# A nanobody against a methionine-rich face of a response regulator domain

How does a binder cover an oily patch while satisfying the charges beside it? The target, a response regulatory domain-containing protein from Alphaproteobacteria, presents a helical surface where flexible, nonpolar methionines lie next to acidic side chains that are costly to bury without a partner.

Target sequence: MPDGQHRSVFLVEDEVMIRMMVSDMLEELGYSVAAEAGDIDEAVRLVQCTEFDIAILDVNVNGKVISPVAEAVQMRNRPFVFATGYGVQGLPEKFRDRPTLQKPFQMETLARMIETTLKGVAA

Starting nanobody (VHH): EVQLLESGGGEVQPGGSLRLSCAASGFTLSTYYTSWYRQAPGKQREWVSTISRRGRTYYAESVKGRFTISRDNAKNTLYLQMSSLRAEDTAVYYCARYDPDKPAALNPDDFEVWGQGTLVTVKP

Structure prediction before any mutation:
């Protein structure tokens, strides 16, 4: 039985098929997807007007670094994790110690990362 | 036998509307990712729209706000409602399915089952 609290995720990923699959994984895990974005400008706008518990941010979106979005999420005092296909390459220097998912990742890895990140905030 | 059958194509004036249908047989449509693609003469096949197993919808930027993908699970049929049609929308439209159990579906060309296509012509 899912817990009585429905956690929500803001997802930024430029590849439509990857974004769709990650959204399906999140919903299968019991999270809601509060918003999705495929580019930096859209993501910055959505961060400012969307309620969410955690963000999942691709480090490179259409060839641009994710820094403006990560900074906006931090200003909202929300936890976030990065997703990357190339380890720490492209990771903003300011956020090098943040949790990072290596793409491709399995649903179990995604679940553990989100849960660990959310628990860290609550502690 | 797994099949996808498109219908609803035809000629239409600029600004007009059409509704395309894709009837699926031999499998349950909602257990796969399903998409519309199109191919204009002399061009490569272009992604148009996708609906996920749970019903989330995704659109190419060129059709966003004008096209709506939907699915009727009782009829096992995928739809594409097209409005505000333009000359550049002229193409053969195909529906396709993608196996959700493939790891990391990063290439749309990996769609495993395609329909035969239905022609949409937007008059000059």
């Amino acid at each position: 039985m899912p817990d009585g609290q429905h956690r929500s995720v803001f997802l930024v990923e430029d590849e439509v098929m990857i974004r769709m699959m990650v959204s399906d994984m999140l919903e299968e895990l019991g999270y809601s997807v509060a918003a999705e974005a495929g580019d930096i400008d859209e993501a910055v706008r959505l961060v400012q007007c969307t309620e969410f518990d955690i963000a999942i941010l691709d480090v490179n979106v259409n060839g641009k670094v994710i820094s403006p979005v990560a900074e906006a999420v931090q200003m909202r005092n929300r936890p976030f994790v990065f997703a990357t296909g190339y380890g720490v390459q492209g990771l903003p220097e300011k956020f090098r110690d943040r949790p990072t998912l290596q793409k491709p990742f399995q649903m179990e890895t995604l679940a553990r990362m989100i849960e660990t990140t959310l628990k860290g905030v609550a502690a | 036998e797994v099949q996808l059958l498109e219908s609803g194509g035809g000629e239409v004036q600029p600004g007009g509307s059409l509704r395309l249908s894709c009837a699926a047989s031999g499998f349950t449509l909602s257990t796969y990712y399903t998409s519309w693609y199109r191919q204009a003469p002399g061009k490569q096949r272009e992604w148009v729209s996708t609906i996920s197993r749970r019903g989330r919808t995704y659109y190419a930027e060129s059709v966003k706000g004008r096209f709506t993908i939907s699915r009727d699970n009782a009829k096992n049929t995928l739809y594409l409602q097209m409005s505000s049609l333009r000359a550049e929308d002229t193409a053969v439209y195909y529906c396709a399915r993608y196996d959700p159990d493939k790891p990391a579906a990063l290439n749309p060309d990996d769609f495993e089952v395609w329909g035969q296509g239905t022609l949409v012509t937007v008059k000059p």

All structures and outcomes here are model predictions, not experimental findings. Numbering is sequential along each chain rather than by an antibody scheme. Each step is compared with the parent sequence, the best design up to that point.

At the start, binder Y33, T50, S52, Y58, Y98 and F111 between them cover target M17, M20 and M21, and framework W47 rests on target V16. In CDR2, binder R53 pairs with target D24, and binder R56 with target E27 and E36.

## CDR2 around target M20

Step 1 changes S to W at position 52 in CDR2 and F to S at position 111 in CDR3, and predicted affinity falls. In the parent, S52 lies against target M20 and F111 against target M17. The variant cannot be placed reliably, so crowding by the tryptophan and loss of aromatic cover are only possible explanations. Neither change is kept.

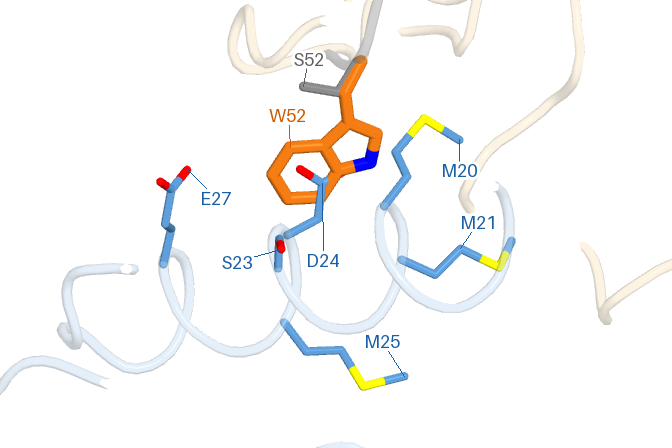
S to W at position 52, overlaid on the parent's pose, with the old side chain gray, the new one orange and target M20, M21, S23, D24, M25 and E27 blue. Only one of the repeated predictions is pictured each time, with dashes for its possible hydrogen bonds; a bond that most other predictions lack is treated as absent in the text.

Step 2, Y to E at position 58 in CDR2, is predicted to strengthen binding. Glutamate keeps the tyrosine's contacts with target V16 and M20 but loses its hydrogen bond to target E36. Nearby, binder R56 gives up its salt bridge to target E27, meets target M20, hydrogen-bonds to target S23 and approaches the like-charged target R19. This mixed exchange does not clearly explain the gain. The variant becomes the parent sequence.

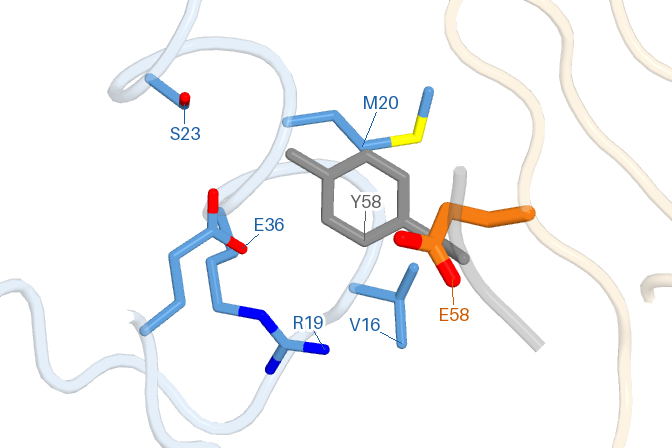
Y to E at position 58, beside target V16, R19, M20, S23 and E36.

## CDR1 and CDR3 over the methionines

Step 3 changes P to Y at position 100 in CDR3 and leaves predicted affinity about level. Proline has no lasting target contact, and tyrosine only grazes target M21, while binder A105 loses touch with target K103. The ring apparently buries too little surface to matter here, and the parent stands.

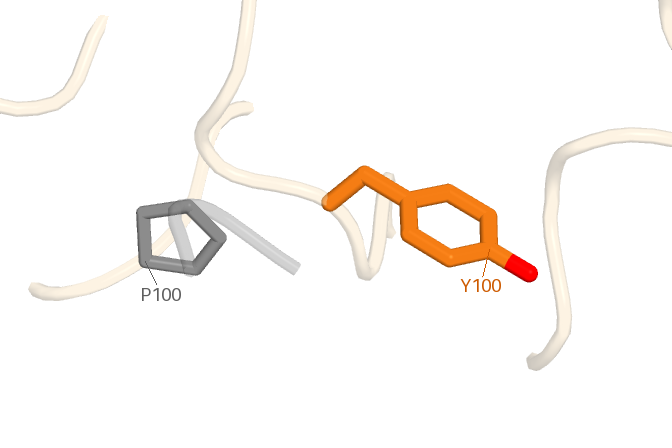
P to Y at position 100, with the old binder overlaid on the new pose.

Step 4 combines Y to L at position 33 in CDR1 with three CDR3 changes: Y to F at position 98, P to Y at position 100 and F to R at position 111. Predicted affinity rises. The binder shifts, with L33 on target M17 and M21, F98 on target M17 instead of M21, and R111 lacking the phenylalanine's contact with target M17.

Binder Y100 now lies against target M21, D24 and M25 and supplies the hydrogen bond to D24 that Y33 made. The backbone of binder R53 also bonds to that aspartate, while binder P103 and A104 lose their contacts with target F105 and M25. The smaller leucine may let the loops settle differently, although this step isolates no single cause. All four changes are carried forward.

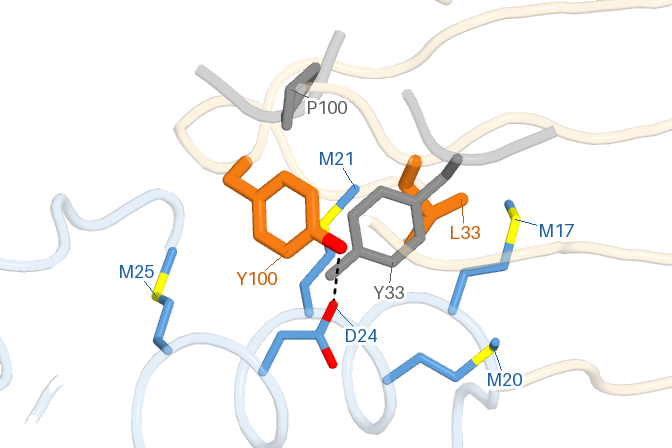
Y to L at position 33 and P to Y at position 100, with target M17, M20, M21, D24 and M25.

## The acidic edge around target D24

In step 5, R to Y at position 53 is predicted to weaken binding. Arginine forms a salt bridge with target E28 and bonds to target D24 through its own backbone. Tyrosine instead hydrogen-bonds to E28 and to the target's backbone at D24. Binder L33 also loses target M17, and Y100 loses target M21, so the ring may disturb neighboring packing. Arginine stays.

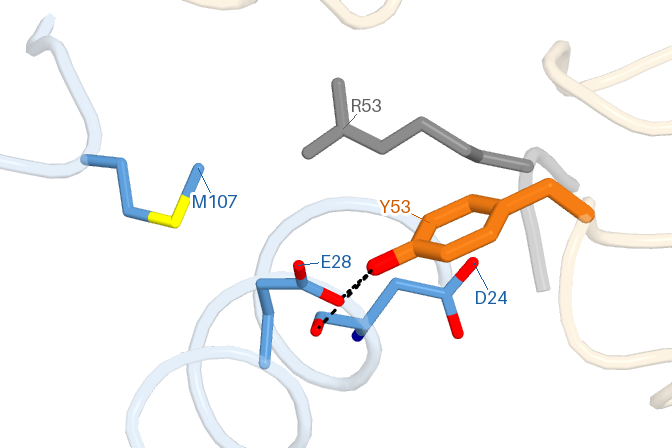
R to Y at position 53, near target D24, E28 and M107.

Step 6 changes R to Y at position 54 in CDR2 and D to F at position 101 in CDR3, and predicted affinity falls sharply. Y54 still touches target D24 and E27 and gains a hydrogen bond to target E28, but lacks the arginine's salt bridge to E27 and backbone bond to D24. Binder D101 only brushes target P104, F105 and Q106, and F101 finds no steady partner. Lost charge pairing or an unburied phenyl ring could be responsible. Both changes are dropped.

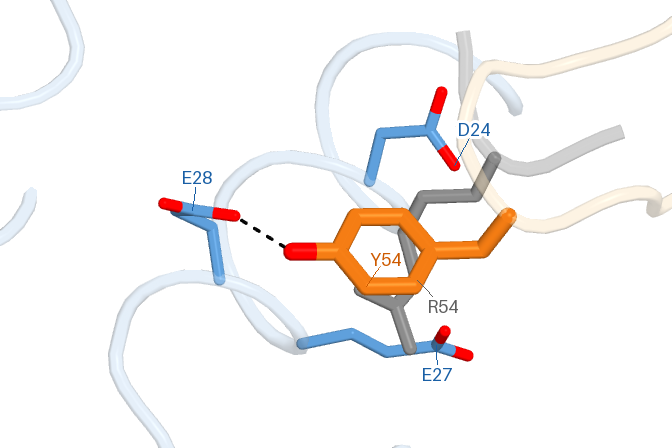
R to Y at position 54, facing target D24, E27 and E28.

Step 7 restores two starting residues, L to Y at position 33 and R to F at position 111, and is predicted to be damaging. Y33 trades target M17 for M20 and hydrogen-bonds to target D24, while the backbone of binder R53 loses its bond to that aspartate. Neither residue at 111 holds a target contact here, which points tentatively to competition for D24 as the cause. The parent is retained.

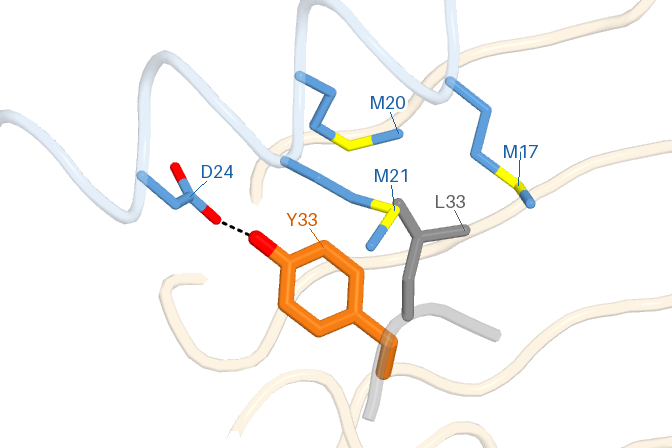
L to Y at position 33, among target M17, M20, M21 and D24.

## The target's helix and neighboring loop

Step 8 makes two CDR3 changes, P to V at position 103 and E to Y at position 112, which together are predicted to be advantageous. Where proline only skims target P104, valine nestles against target I18, K103 and P104. Y112 reaches target M17, where glutamate had no steady contact. Added nonpolar burial plausibly outweighs the lost contact between binder E58 and target V16. Both changes enter the parent sequence.

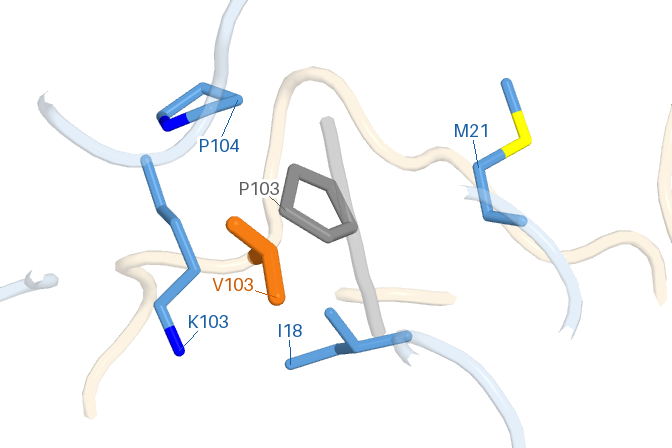
P to V at binder position 103, with target I18, M21, K103 and P104.

Step 9 makes four reversions: L to Y at position 33, E to Y at position 58, Y to P at position 100 and Y to E at position 112. Predicted affinity falls steeply. In a shifted pose, Y33 and Y58 hydrogen-bond to target D24, while binder S52 and the R53 backbone lose their bonds to it. P100 retains little of the tyrosine's hold on target M21 and M25, and E112 leaves target M17. The cost cannot be assigned to one change, and none is kept.

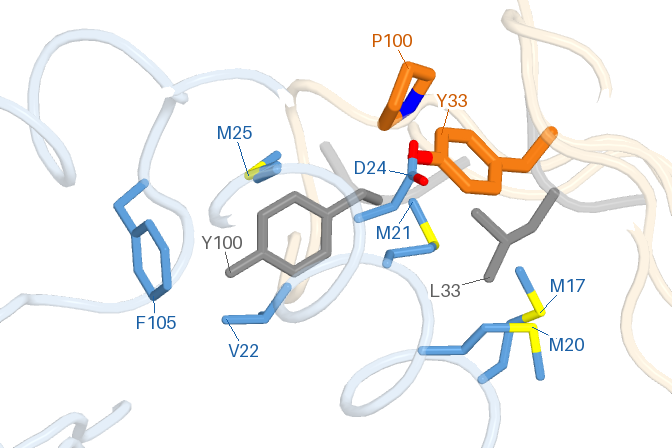
L to Y at position 33 and Y to P at position 100, with target residues including M17, M21, D24 and M25.

Step 10, R to L at position 53, is predicted to be tolerated, with essentially no gain or loss. The salt bridges to target D24 and E28 disappear, but the backbone bond to D24 survives, and binder R54 picks up both acids. Taken with the tyrosine variant, this suggests that backbone placement matters more here than charge. The parent keeps arginine.

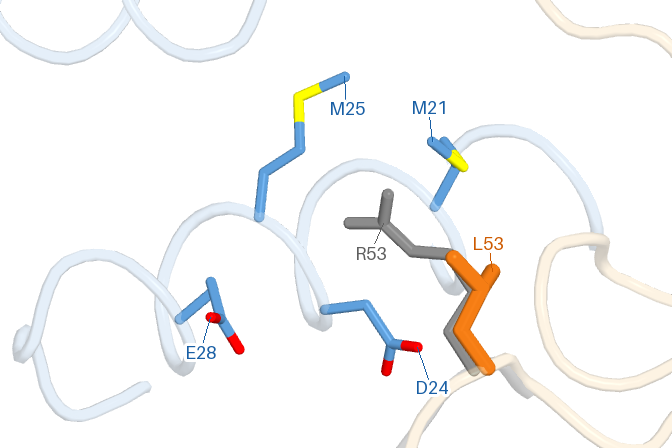
R to L at position 53, beside target M21, D24, M25 and E28.

## CDR1 against target M17

With step 11, S to R at position 35, predicted affinity falls. Serine scarcely reaches target M17, whereas arginine lies against it. However, binder W47 loses target V16, and binder R53 loses its salt bridge to target D24. A long, charged side chain probably fits poorly beside this nonpolar surface, and serine is retained.

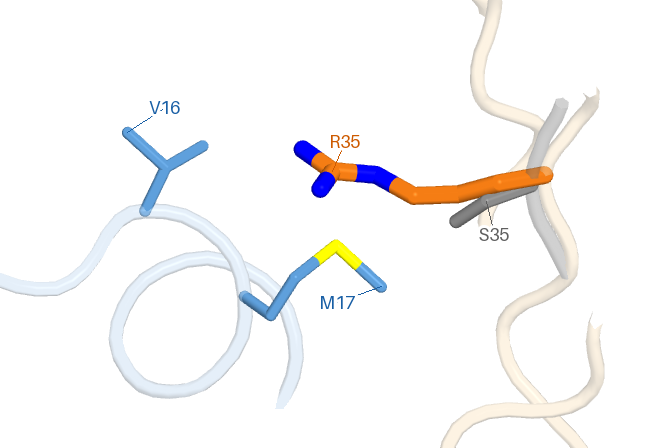
S to R at position 35, next to target V16 and M17.

Step 12 changes L to W at position 33 and is predicted to weaken binding greatly. Tryptophan keeps the leucine's contacts with target M17, M20 and M21 and extends to target D24. Binder S52 and the R53 backbone both lose their hydrogen bonds to that aspartate, suggesting that the large ring displaces CDR2. The change is discarded.

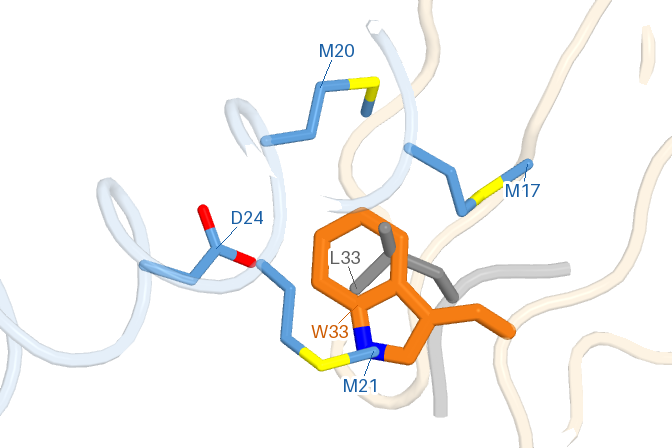
L to W at position 33, with target M17, M20, M21 and D24.

In step 13, L to I at position 33 is predicted to be damaging. Isoleucine holds target M20 and M21 but misses target M17, which binder W47 now touches. The two isomers differ in where they branch, so shape appears to count as well as size. Leucine stays.

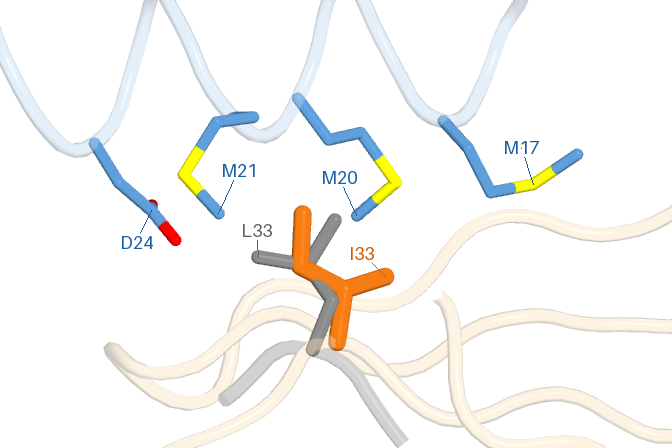
L to I at position 33, among target M17, M20, M21 and D24.

## Contacts from target M20 to M25

Step 14 changes T to E at position 50 and R to L at position 56, both in CDR2, and predicted affinity falls a long way. In the parent, T50 contacts target M17 and M20, while R56 lies along target M20 and pairs with target E36. The variant has no dependable pose. A carboxylate among methionines and a missing salt bridge are both plausible costs, and neither change is adopted.

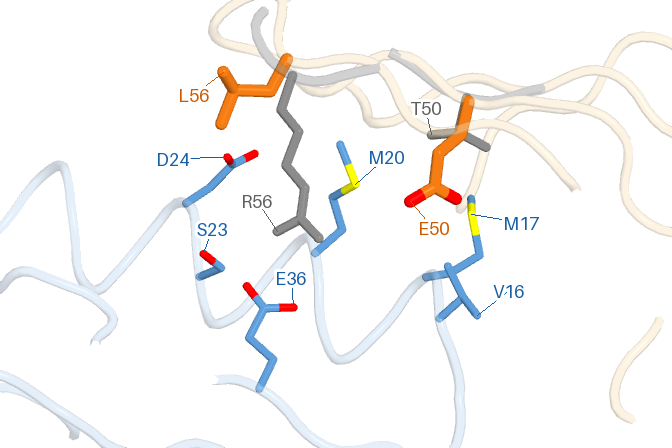
T to E at position 50 and R to L at position 56, with target V16, M17, M20, S23, D24 and E36.

Step 15 pairs S to N at position 52 with Y to K at position 100 and is predicted to be severely damaging. Asparagine preserves a hydrogen bond to target D24, but binder R53 loses its backbone bond there, and binder R54 its packing. Lysine keeps target M21 without the tyrosine's reach to target M25 and P104. Crowding at the aspartate and thinner nonpolar cover may both contribute. The parent stands.

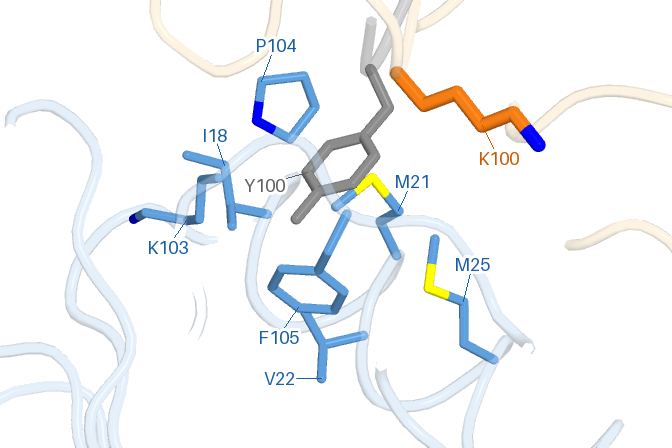
Y to K at position 100, with target residues including M21, M25 and P104.

## The interface as a whole

The best design is the one from step 8, which also carries the changes from steps 2 and 4. It is predicted to bind far more strongly than the starting nanobody, and its interface is modelled with confidence.

Final sequence: EVQLLESGGGEVQPGGSLRLSCAASGFTLSTYLTSWYRQAPGKQREWVSTISRRGRTEYAESVKGRFTISRDNAKNTLYLQMSSLRAEDTAVYYCARFDYDKVAALNPDDRYVWGQGTLVTVKP

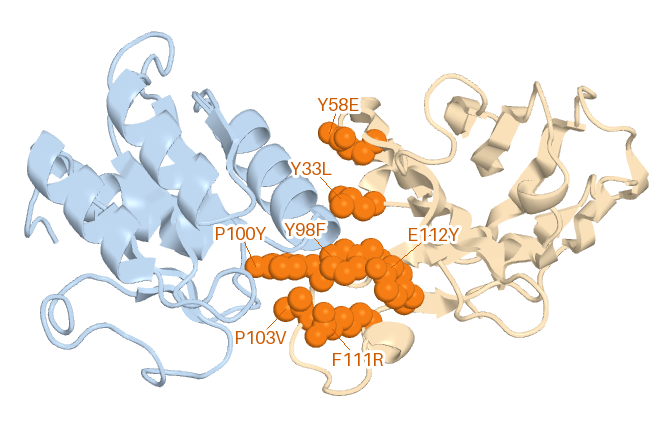
The final complex, with the target pale blue, the binder pale orange and side chains that differ from the start as orange spheres.

The predictions favor well-fitted nonpolar cover over the target's methionines. Binder L33 spans target M17, M20 and M21, supported by T50, F98 and Y112 on M17. Binder Y100 and V103 extend that cover from the helix to target P104, although tyrosine at 100 brings no gain when introduced alone.

Around this center, they favor polar partners for the acids. A small serine at binder position 52 and the backbone at 53 hold target D24, while binder R54 lies on target E27, R56 pairs with target E36 and R111 with target E15. Glutamate is preferred to tyrosine at binder position 58, and position 53 accepts arginine or leucine.

The predictions disfavor tryptophan or isoleucine at binder position 33, arginine at 35 and tyrosine at 53. Combined changes also argue, less directly, against tyrosine at 33 or 54, glutamate at 50, extra bulk at 52, leucine at 56 and giving up the ring at 100. Above all, they favor covering the methionines without dislodging the CDR2 backbone from target D24.